The target was the bacterial large ribosomal subunit protein uL24.

Target sequence: MAQAKQNASKQVARRQASRGLKKGDPVMVIAGGHKVKRPNKGKVGKIMSFVGKERDRVIVEGINMITKHQRATAPGKPAGKLQKEGSIHISNVMYYVEKIKSPVRLRHQFLEDGKKVRGYIHPENGEFVQLES

Starting minibinder sequence: SKVERLRRQTKQQLAKIAAATDARSDYTHMLAQDPGNRRLQRIVARLRRILRRMNARLDRLEYRFAREAKRAQQ

Structure prediction before any mutation:
């Protein structure tokens, strides 16, 4: 009882501070976008980078594609249309587990030897499942 | 069963959070087009507070779900 309560308290604090996400993690867009269309909702991709001063936005591979028009107004910069991923606020994504085809909320646990591990609560059976990294 | 109830409640809370996040996104977009609008500012602030409370409830539900699932297997 005391150990379980202590572990839950630590996991809540760490998850809120960082959400537990890392570069390379697979994520699903769970919210956001244009009211009528929401073109990115449900899409899955890997986190390419964290951006913004608070590191609270992510660039996700293949998601939120925007067209940047570049004019030929400077030497060495040809005119054209460029496609790149726009940033997404981290609250709009969740870690995606392909094996169960479900987004999950990440949490951390400390093992008895002091190692910090990432994982999630399995949405169907409630078991803590450790991620390999 | 208690485990099945907690599983259902956890999934329902996730859906509620997603819907509220969509609403916050919509009002944040409207506010970006009218940044001085105090009514929109208050709506976004209220949604942020609501989401904070909803996420806290989800944390408690997940903890209870995991605990009861472990007990049912023993």
């Amino acid at each position: 009882m005391a150990q379980a309560k202590q572990n839950a308290s630590k996991q809540v604090a760490r998850r809120q501070a960082s959400r537990g996400l890392k570069k390379g993690d697979p994520v699903m867009v769970i919210a956001g976008g244009h009211k009528v269309k929401r073109p990115n909702k449900g899409k899955v991709g890997k986190i390419m980078s964290f951006v913004g001063k608070e590191r609270d936005r992510v660039i996700v591979e293949g998601i939120n594609m925007i067209t940047k028009h570049q004019r030929a107004t400077a030497p060495g910069k040809p005119a054209g249309k460029l496609q790149k991923e726009g940033s997404i606020h981290i609250s709009n994504v969740m870690y995606y587990v392909e094996k169960i085809k479900s987004p999950v909320r990440l949490r951390h646990q400390f093992l008895e030897d002091g190692k910090k591990v990432r994982g999630y609560i399995h949405p169907e059976n409630g078991e803590f499942v450790q991620l390999e990294s | 069963s208690k485990v099945e109830r907690l599983r259902r409640q956890t999934k329902q809370q996730l859906a509620k959070i997603a819907a509220a996040t969509d609403a916050r996104s919509d009002y944040t977009h409207m506010l970006a087009q009218d940044p001085g609008n105090r009514r929109l500012q208050r709506i976004v602030a209220r949604l942020r507070r609501i989401l904070r409370r909803m996420n806290a409830r989800l944390d408690r539900l997940e903890y209870r779900f995991a605990r009861e699932a472990k007990r049912a297997q023993q």

All structures and binding changes described here were predicted by a computational model, not observed experimentally.

The first variant introduced p.Asp22Leu and p.Phe65Tyr into the starting design, which served as the initial template. Asp22, on binder helix 1, had formed salt bridges with target Arg38 and Lys41, rested against Ala31 and Arg38, and hydrogen-bonded to the Gly32 backbone. Phe65, on helix 2, had lain against target Ile121, Pro123, Asn125 and Gly126. Predicted affinity fell sharply, and the template was retained. The variant could not be placed reliably on the target. Removing a polar group at one site or adding a hydroxyl at the other could have been responsible, but the effects could not be separated.

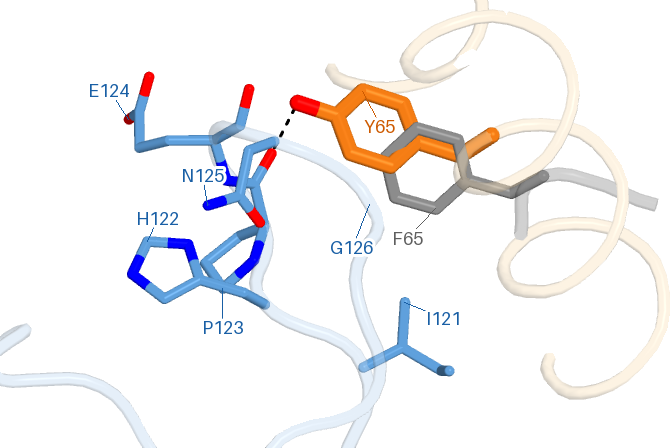
Close-up of p.Phe65Tyr, with the old side chain in gray, the new one in orange and target residues Ile121 to Gly126 in blue. Only one of the repeated predictions is pictured each time, with dashes for its possible hydrogen bonds; the text counts only contacts that most of the models share.

The mutation p.Asp22Gln replaced the binder's acidic partner for target Arg38 and Lys41 with a longer, neutral amide. It was predicted to be tolerated, with no clear gain, and was not adopted. Gln22 kept the contact with target Ala31 and the hydrogen bond to the Gly32 backbone. Both salt bridges disappeared, as did one between binder Asp26 and target Arg38, suggesting that a negative charge at position 22 was dispensable.

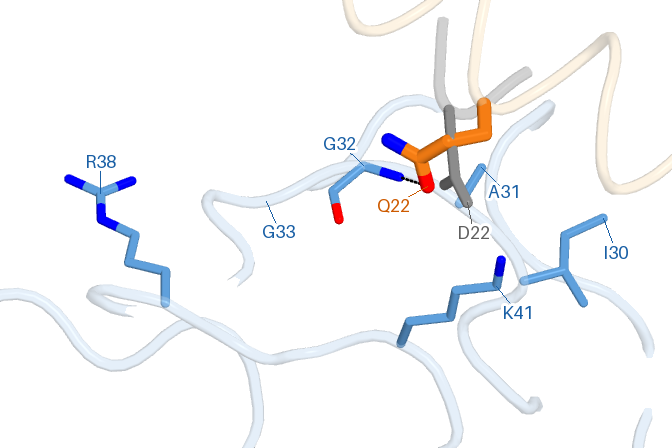
The p.Asp22Gln mutation beside target Ala31, Gly32, Arg38 and Lys41.

Binder Arg24, which hydrogen-bonded to target Ser91 from helix 1, was altered by p.Arg24Pro. Predicted binding was weaker, so arginine stayed. Pro24 made no persistent contact, and binder Asp22 drew away from target Ala31, although binder Ser25 gained a hydrogen bond to target Asn92. Proline lacks the backbone amide hydrogen used in helical bonding, so local distortion may have added to the cost of the lost contact.

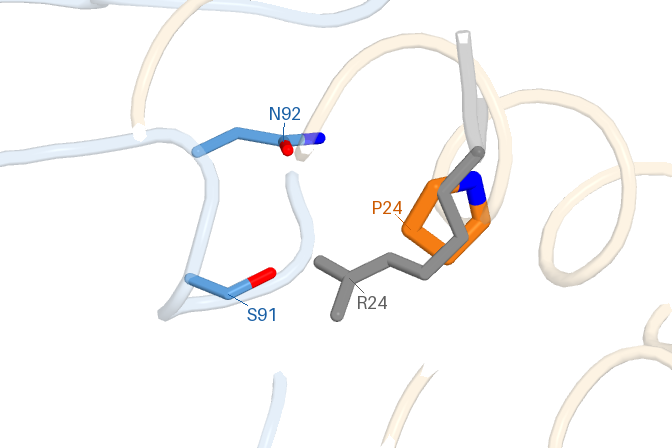
The p.Arg24Pro mutation with target Ser91 and Asn92.

On helix 2, p.Ala69Val enlarged a binder residue that had only grazed target Asn125 and Gly126. The modelled interaction got weaker, and the mutation was discarded. Val69 did settle against target Asn125, but a β-branched side chain may have fitted poorly so near this loop, and valine also favors helices less than alanine does.

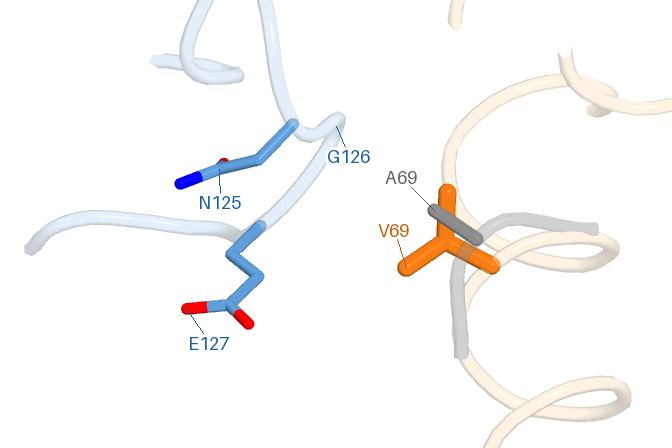
Target Asn125, Gly126 and Glu127 near the binder mutation p.Ala69Val.

In p.Tyr63Asp, an acid replaced a helix 2 tyrosine that had no lasting contact with the target. Predicted affinity rose, and this variant became the template. Asp63 formed a salt bridge with target Arg107. The gain probably came from extending the binder's acidic patch, Asp59 and Glu62, opposite the positively charged target pair Arg105 and Arg107.

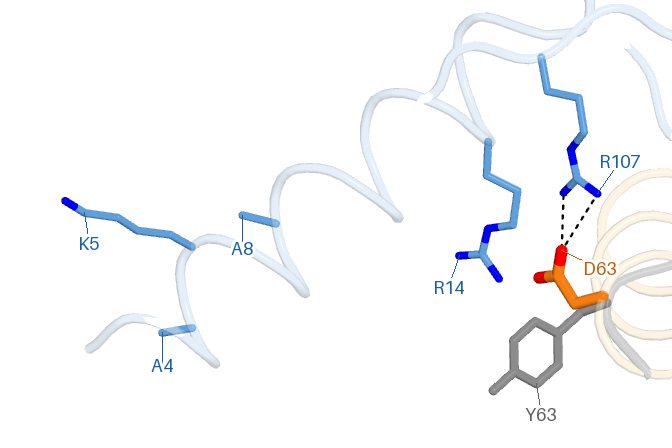
The p.Tyr63Asp mutation with target Arg107, Lys5 and Arg14.

The next variant paired p.Glu62Lys with p.Ala69Ser. In the new template, binder Glu62 formed salt bridges with target Arg105 and Arg107, while Ala69 sat against target Gly126. The pair was predicted to be severely damaging and was dropped. No dependable bound arrangement emerged. Repulsion between Lys62 and the two target arginines was a plausible cause, although a contribution from Ser69 could not be excluded.

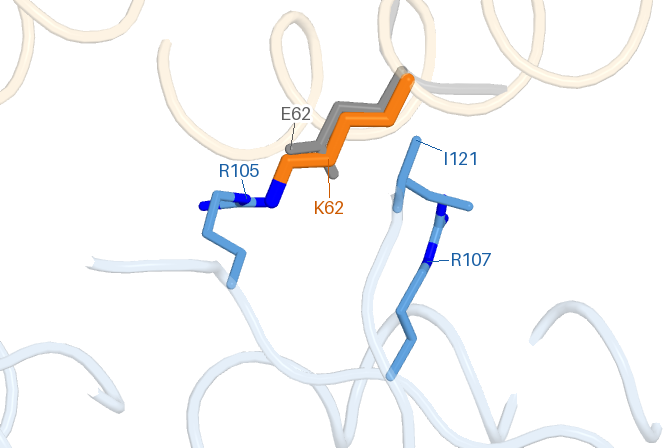
The p.Glu62Lys mutation, superimposed on the template's pose, with target Arg105, Arg107 and Ile121.

With p.Phe65His, a smaller, more polar ring replaced the binder phenyl group that covered target Ile121, Pro123, Asn125 and Gly126. Predicted affinity decreased, and Phe65 was kept. His65 reached only Gly126. On helix 1, binder Arg7 also lost its hydrogen bond to the target Glu124 backbone, and binder Leu14 lost contact with target Met94. The nonpolar ring thus appeared both to suit Ile121 and Pro123 and to help seat the neighboring helix.

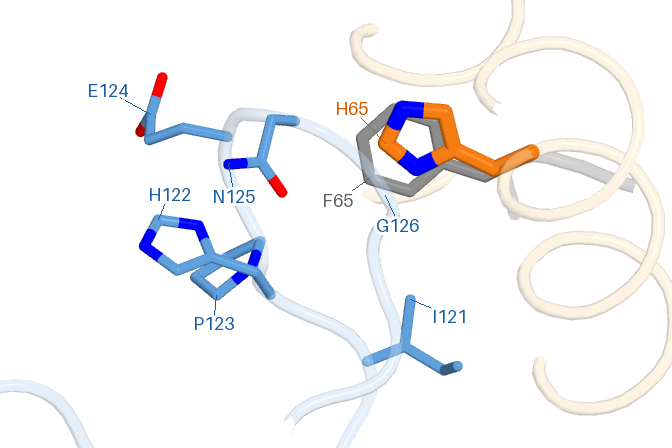
The p.Phe65His mutation alongside the target segment from Ile121 to Gly126.

The adjacent binder residue, Ala66, touched target Ile121 and received a hydroxyl through p.Ala66Ser. Predicted binding was about the same, leaving the template unchanged. Ser66 exchanged the Ile121 contact for a hydrogen bond to the target Gly126 backbone, while binder Asp22 lost its bond to target Gly32. These gains and losses may have roughly cancelled.

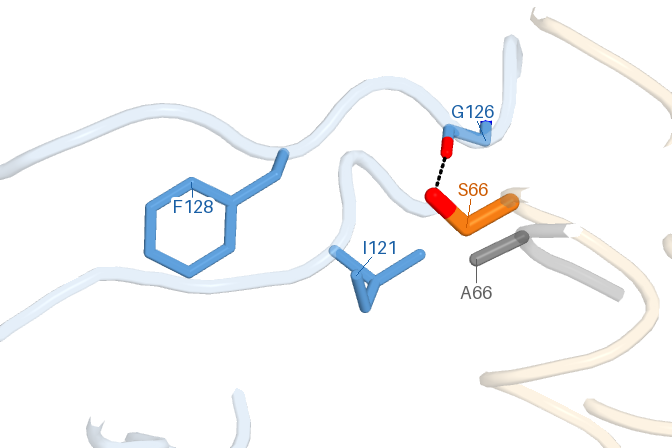
Target Ile121, Gly126 and Phe128 around the binder mutation p.Ala66Ser.

Near the end of helix 2, p.Arg71Lys changed a binder residue that did not consistently engage the target. Predicted affinity held steady, and the mutation was not carried forward. Lys71 likewise found no regular partner, consistent with a charge-preserving exchange outside the interface.

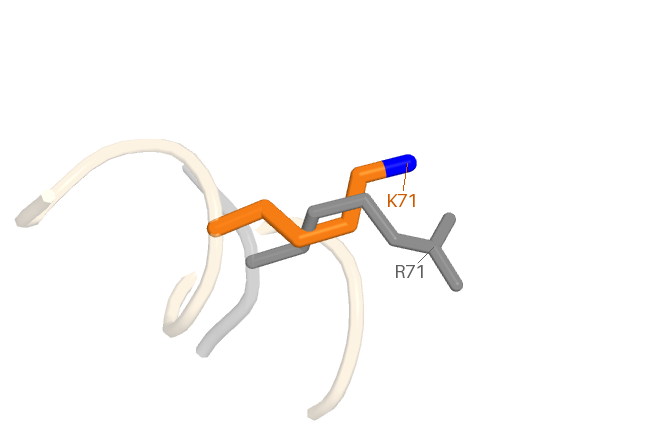
The p.Arg71Lys mutation, with no target residue close enough to be drawn.

The same exchange was made on helix 1 as p.Arg7Lys. Binder Arg7 had lain along target Glu124, forming a salt bridge with its side chain and a hydrogen bond with its backbone. The modelled interaction was essentially unchanged, and the template kept arginine. Lys7 reproduced each of these contacts, which suggested that a long, positively charged side chain was sufficient and the guanidinium group was not required.

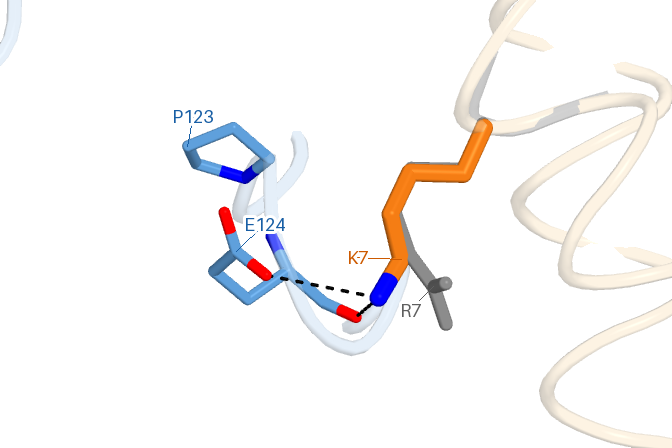
The p.Arg7Lys mutation beside target Pro123 and Glu124.

The p.Asp22Tyr variant put an aromatic ring where the binder's aspartate had engaged target Ala31, Gly32, Arg38 and Lys41. Predicted affinity fell, and the variant was set aside. Tyr22 leaned only on Arg38, and binder Asp26 lost contact with target Lys35. Because neutral glutamine had been tolerated here, loss of charge was an unlikely explanation by itself. More probably, the ring was too bulky to fit against the target loop at Ala31 and Gly32.

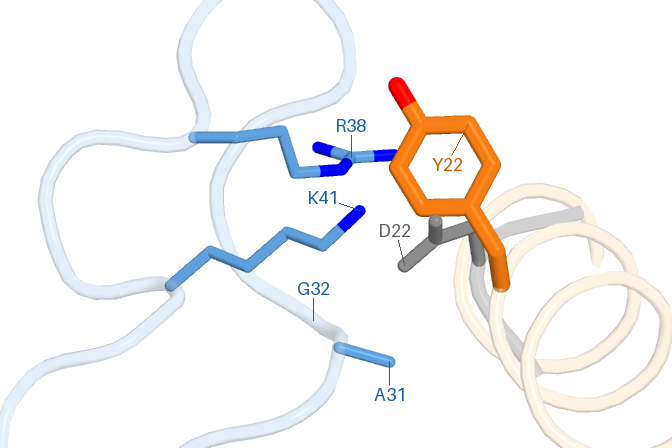
Target Ala31, Gly32, Arg38 and Lys41 around the binder mutation p.Asp22Tyr.

Another variant combined p.Asp22Gln with p.Glu62Tyr, removing two binder acids. Asp22 had been paired with target Arg38 and Lys41, and Glu62 with target Arg105 and Arg107. Predicted binding was stronger, and both mutations entered the template. Gln22 touched target Ala31 and Arg38 and hydrogen-bonded to the Gly32 backbone, while Tyr62 lay across target Arg105, Arg107 and Ile121. Binder Asn55 gained close contact with Arg105, and binder Asp59 added a salt bridge and a backbone hydrogen bond to Arg107, although binder Ala66 parted from Ile121.

Arginine offers a flat guanidinium group and an aliphatic stalk, both of which can accommodate an aromatic ring, and binder Asp59 and Asp63 still supplied negative charge. Since p.Asp22Gln alone had made little difference, Tyr62 was the likelier source of the gain. That comparison involved an earlier template, however, and p.Glu62Tyr was not examined alone.

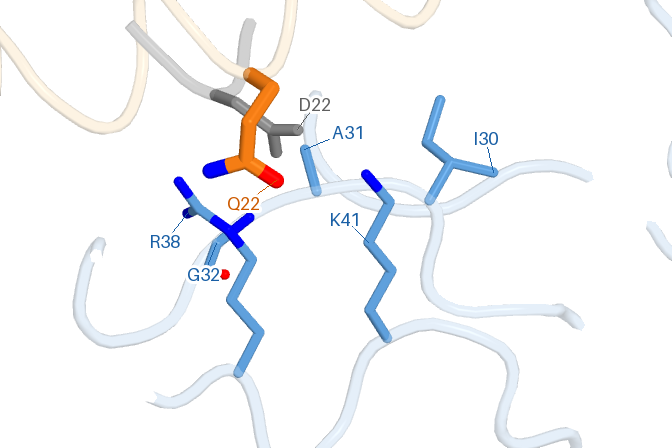
The p.Asp22Gln mutation of the paired variant, with target Ile30, Ala31, Gly32, Arg38 and Lys41.

At the start of helix 1, p.Lys2Ile replaced a binder lysine that had no stable partner on the target. Predicted affinity barely moved, and the template remained as it was. Ile2 also stayed clear of the interface, so its added hydrophobic surface presumably had nothing on the target to cover.

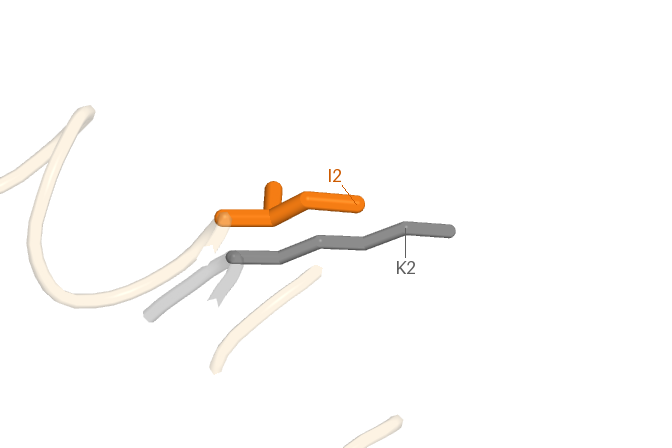
The p.Lys2Ile mutation, with no target residue near enough to show.

The mutations p.Asp59Met and p.Phe65Tyr were then made together on helix 2. Binder Asp59 had formed salt bridges with target Arg105 and Arg107 and a backbone hydrogen bond with the latter, and Phe65 had covered target Ile121, Pro123, Asn125 and Gly126. The modelled interaction got much weaker, and neither mutation was kept. The binding geometry was too uncertain for contacts to be assigned. Both variants containing Tyr65 had now fared badly, but each also lacked an interface aspartate, so the tyrosine could not be singled out.

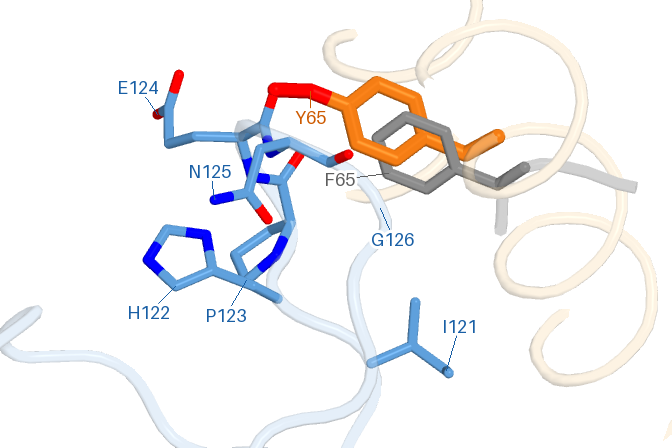
The p.Phe65Tyr mutation with target Ile121, Pro123, Asn125 and Gly126.

A single mutation, p.Asp59Gln, neutralized the binder carboxylate that bridged target Arg105 and Arg107. Predicted affinity decreased steeply, and Asp59 was retained. The model gave no trustworthy placement of the variant. The size of the loss suggested that the charge or short reach of aspartate mattered greatly at this arginine pair, in contrast to position 22, where the same exchange had been tolerated.

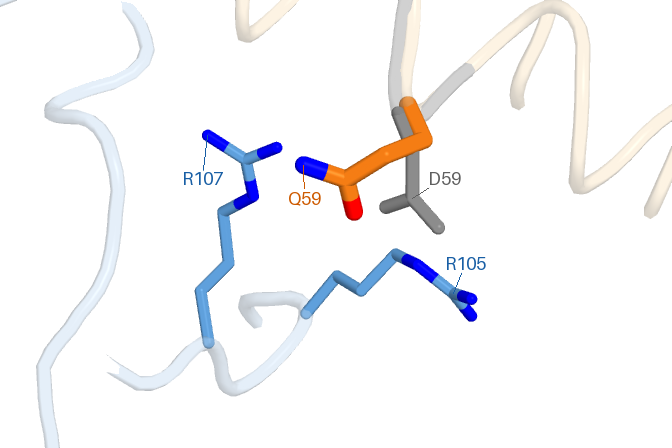
The p.Asp59Gln mutation, overlaid on the template's pose, with target Arg105 and Arg107.

The following variant combined p.Gln22Glu with p.Asp59Gln. In the template, Gln22 contacted target Ala31, Gly32 and Arg38, and Asp59 held target Arg105 and Arg107. Predicted binding was weaker than that of the template, which stayed in place. Glu22 touched Arg38 and formed a salt bridge with target Lys41 but left Ala31 and Gly32. Gln59 made only a hydrogen bond to Arg107, and binder Asn55 and Tyr62 no longer rested on Arg105. The loss was smaller than with p.Asp59Gln alone, so Glu22 may have compensated in part, although its effect on the intact template remained unknown.

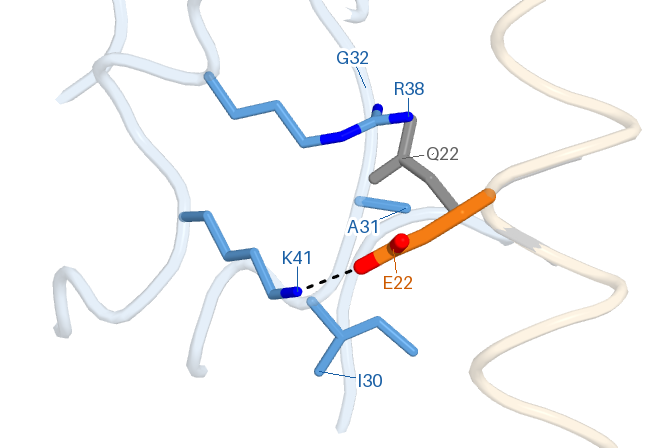
Target Ala31, Gly32, Arg38 and Lys41 beside the binder mutation p.Gln22Glu.

One charged residue on each helix was replaced in the variant carrying p.Arg7Trp and p.Asp63Gln. Binder Arg7 had engaged the side chain and backbone of target Glu124, and Asp63 had paired with target Arg107. The combination was predicted to be highly damaging and was rejected. No well-defined complex was obtained. Each mutation removed a salt-bridging charge, and tryptophan also added bulk, but their shares of the loss could not be determined.

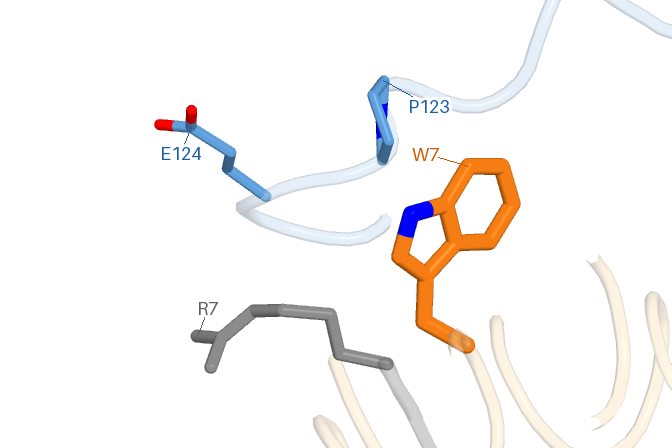
The p.Arg7Trp mutation with target Pro123 and Glu124.

In p.Phe65Leu, an aliphatic side chain replaced the binder ring that spanned target Ile121, Pro123, Asn125 and Gly126. Predicted affinity fell, and the template kept phenylalanine. Leu65 retained only Pro123 and Gly126. Binder Lys11 lost its salt bridge to target Glu124 and binder Tyr62 lifted off target Arg105 and Arg107, while binder Thr21 gained contact with target Ile30. Together with the histidine result, this implied that the site favored a side chain that was both large and nonpolar.

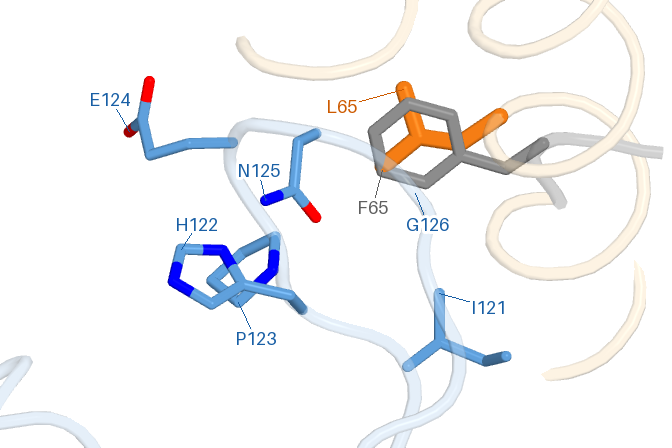
The p.Phe65Leu mutation alongside target residues Ile121 to Gly126.

The mutation p.Ala18Ile enlarged a helix 1 residue that lay between binder Leu14 and Thr21 and made no sustained contact with the target. Predicted affinity increased, and the variant became the template. Ile18 reached target Ile30 and Met94. It probably filled a space that alanine had left open, extending the hydrophobic contact that binder Leu14 already made with Met94.

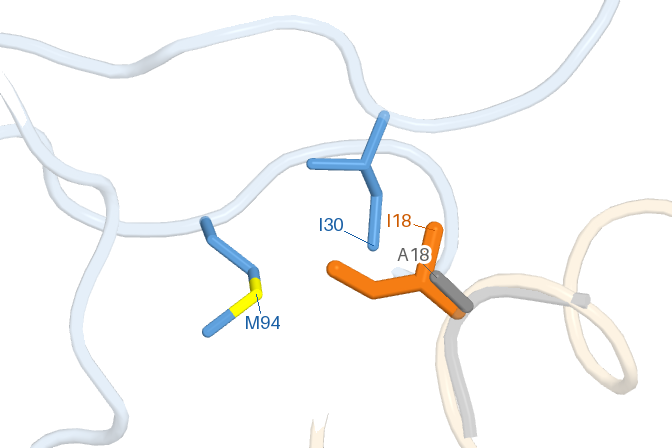
The p.Ala18Ile mutation with target Ile30 and Met94.

The best design overall carried p.Ala18Ile, p.Asp22Gln, p.Glu62Tyr and p.Tyr63Asp. Its predicted binding was much stronger than that of the starting design, and its interface was modelled with confidence.

Final minibinder sequence: SKVERLRRQTKQQLAKIIAATQARSDYTHMLAQDPGNRRLQRIVARLRRILRRMNARLDRLYDRFAREAKRAQQ

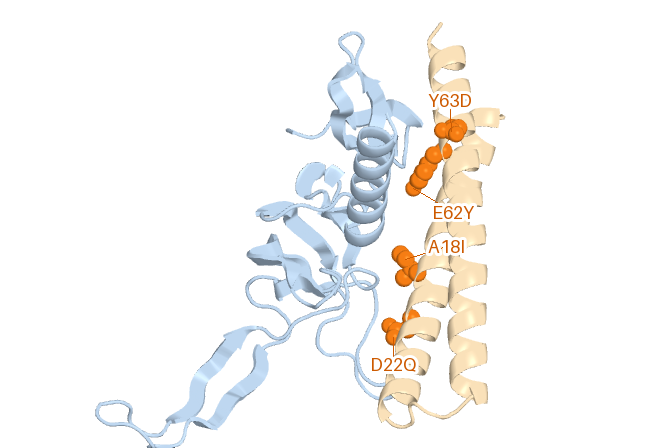
The whole final complex, with the target in pale blue, the binder in pale orange and the side chains that differ from the start as orange spheres.

Taken together, the predictions favored a helix 2 that met target Arg105 and Arg107 with both negative charge and a flat surface: aspartates at binder positions 59 and 63 and, on the evidence of a paired mutation, tyrosine at 62. Binder Asn55 and Leu58 supported the contact with Arg105. Phenylalanine was preferred at binder position 65, over target Ile121 and the adjoining loop, with small residues nearby: alanine or serine at 66 and alanine at 69.

On helix 1, the predictions favored a sizeable hydrophobic residue such as isoleucine at position 18, facing target Ile30 and Met94 beside binder Leu14. Arginine or lysine at binder position 7 suited target Glu124, and aspartate or glutamine at 22 suited the target loop around Gly32. Single exchanges at binder positions 2 and 71, outside the interface, made little difference. The predictions argued against neutralizing binder Asp59, shrinking Phe65, or placing a bulky ring at 22, proline at 24 or valine at 69. Lysine at 62, tyrosine at 65, leucine at 22 and tryptophan at 7 also appeared risky, although each was examined only alongside another mutation.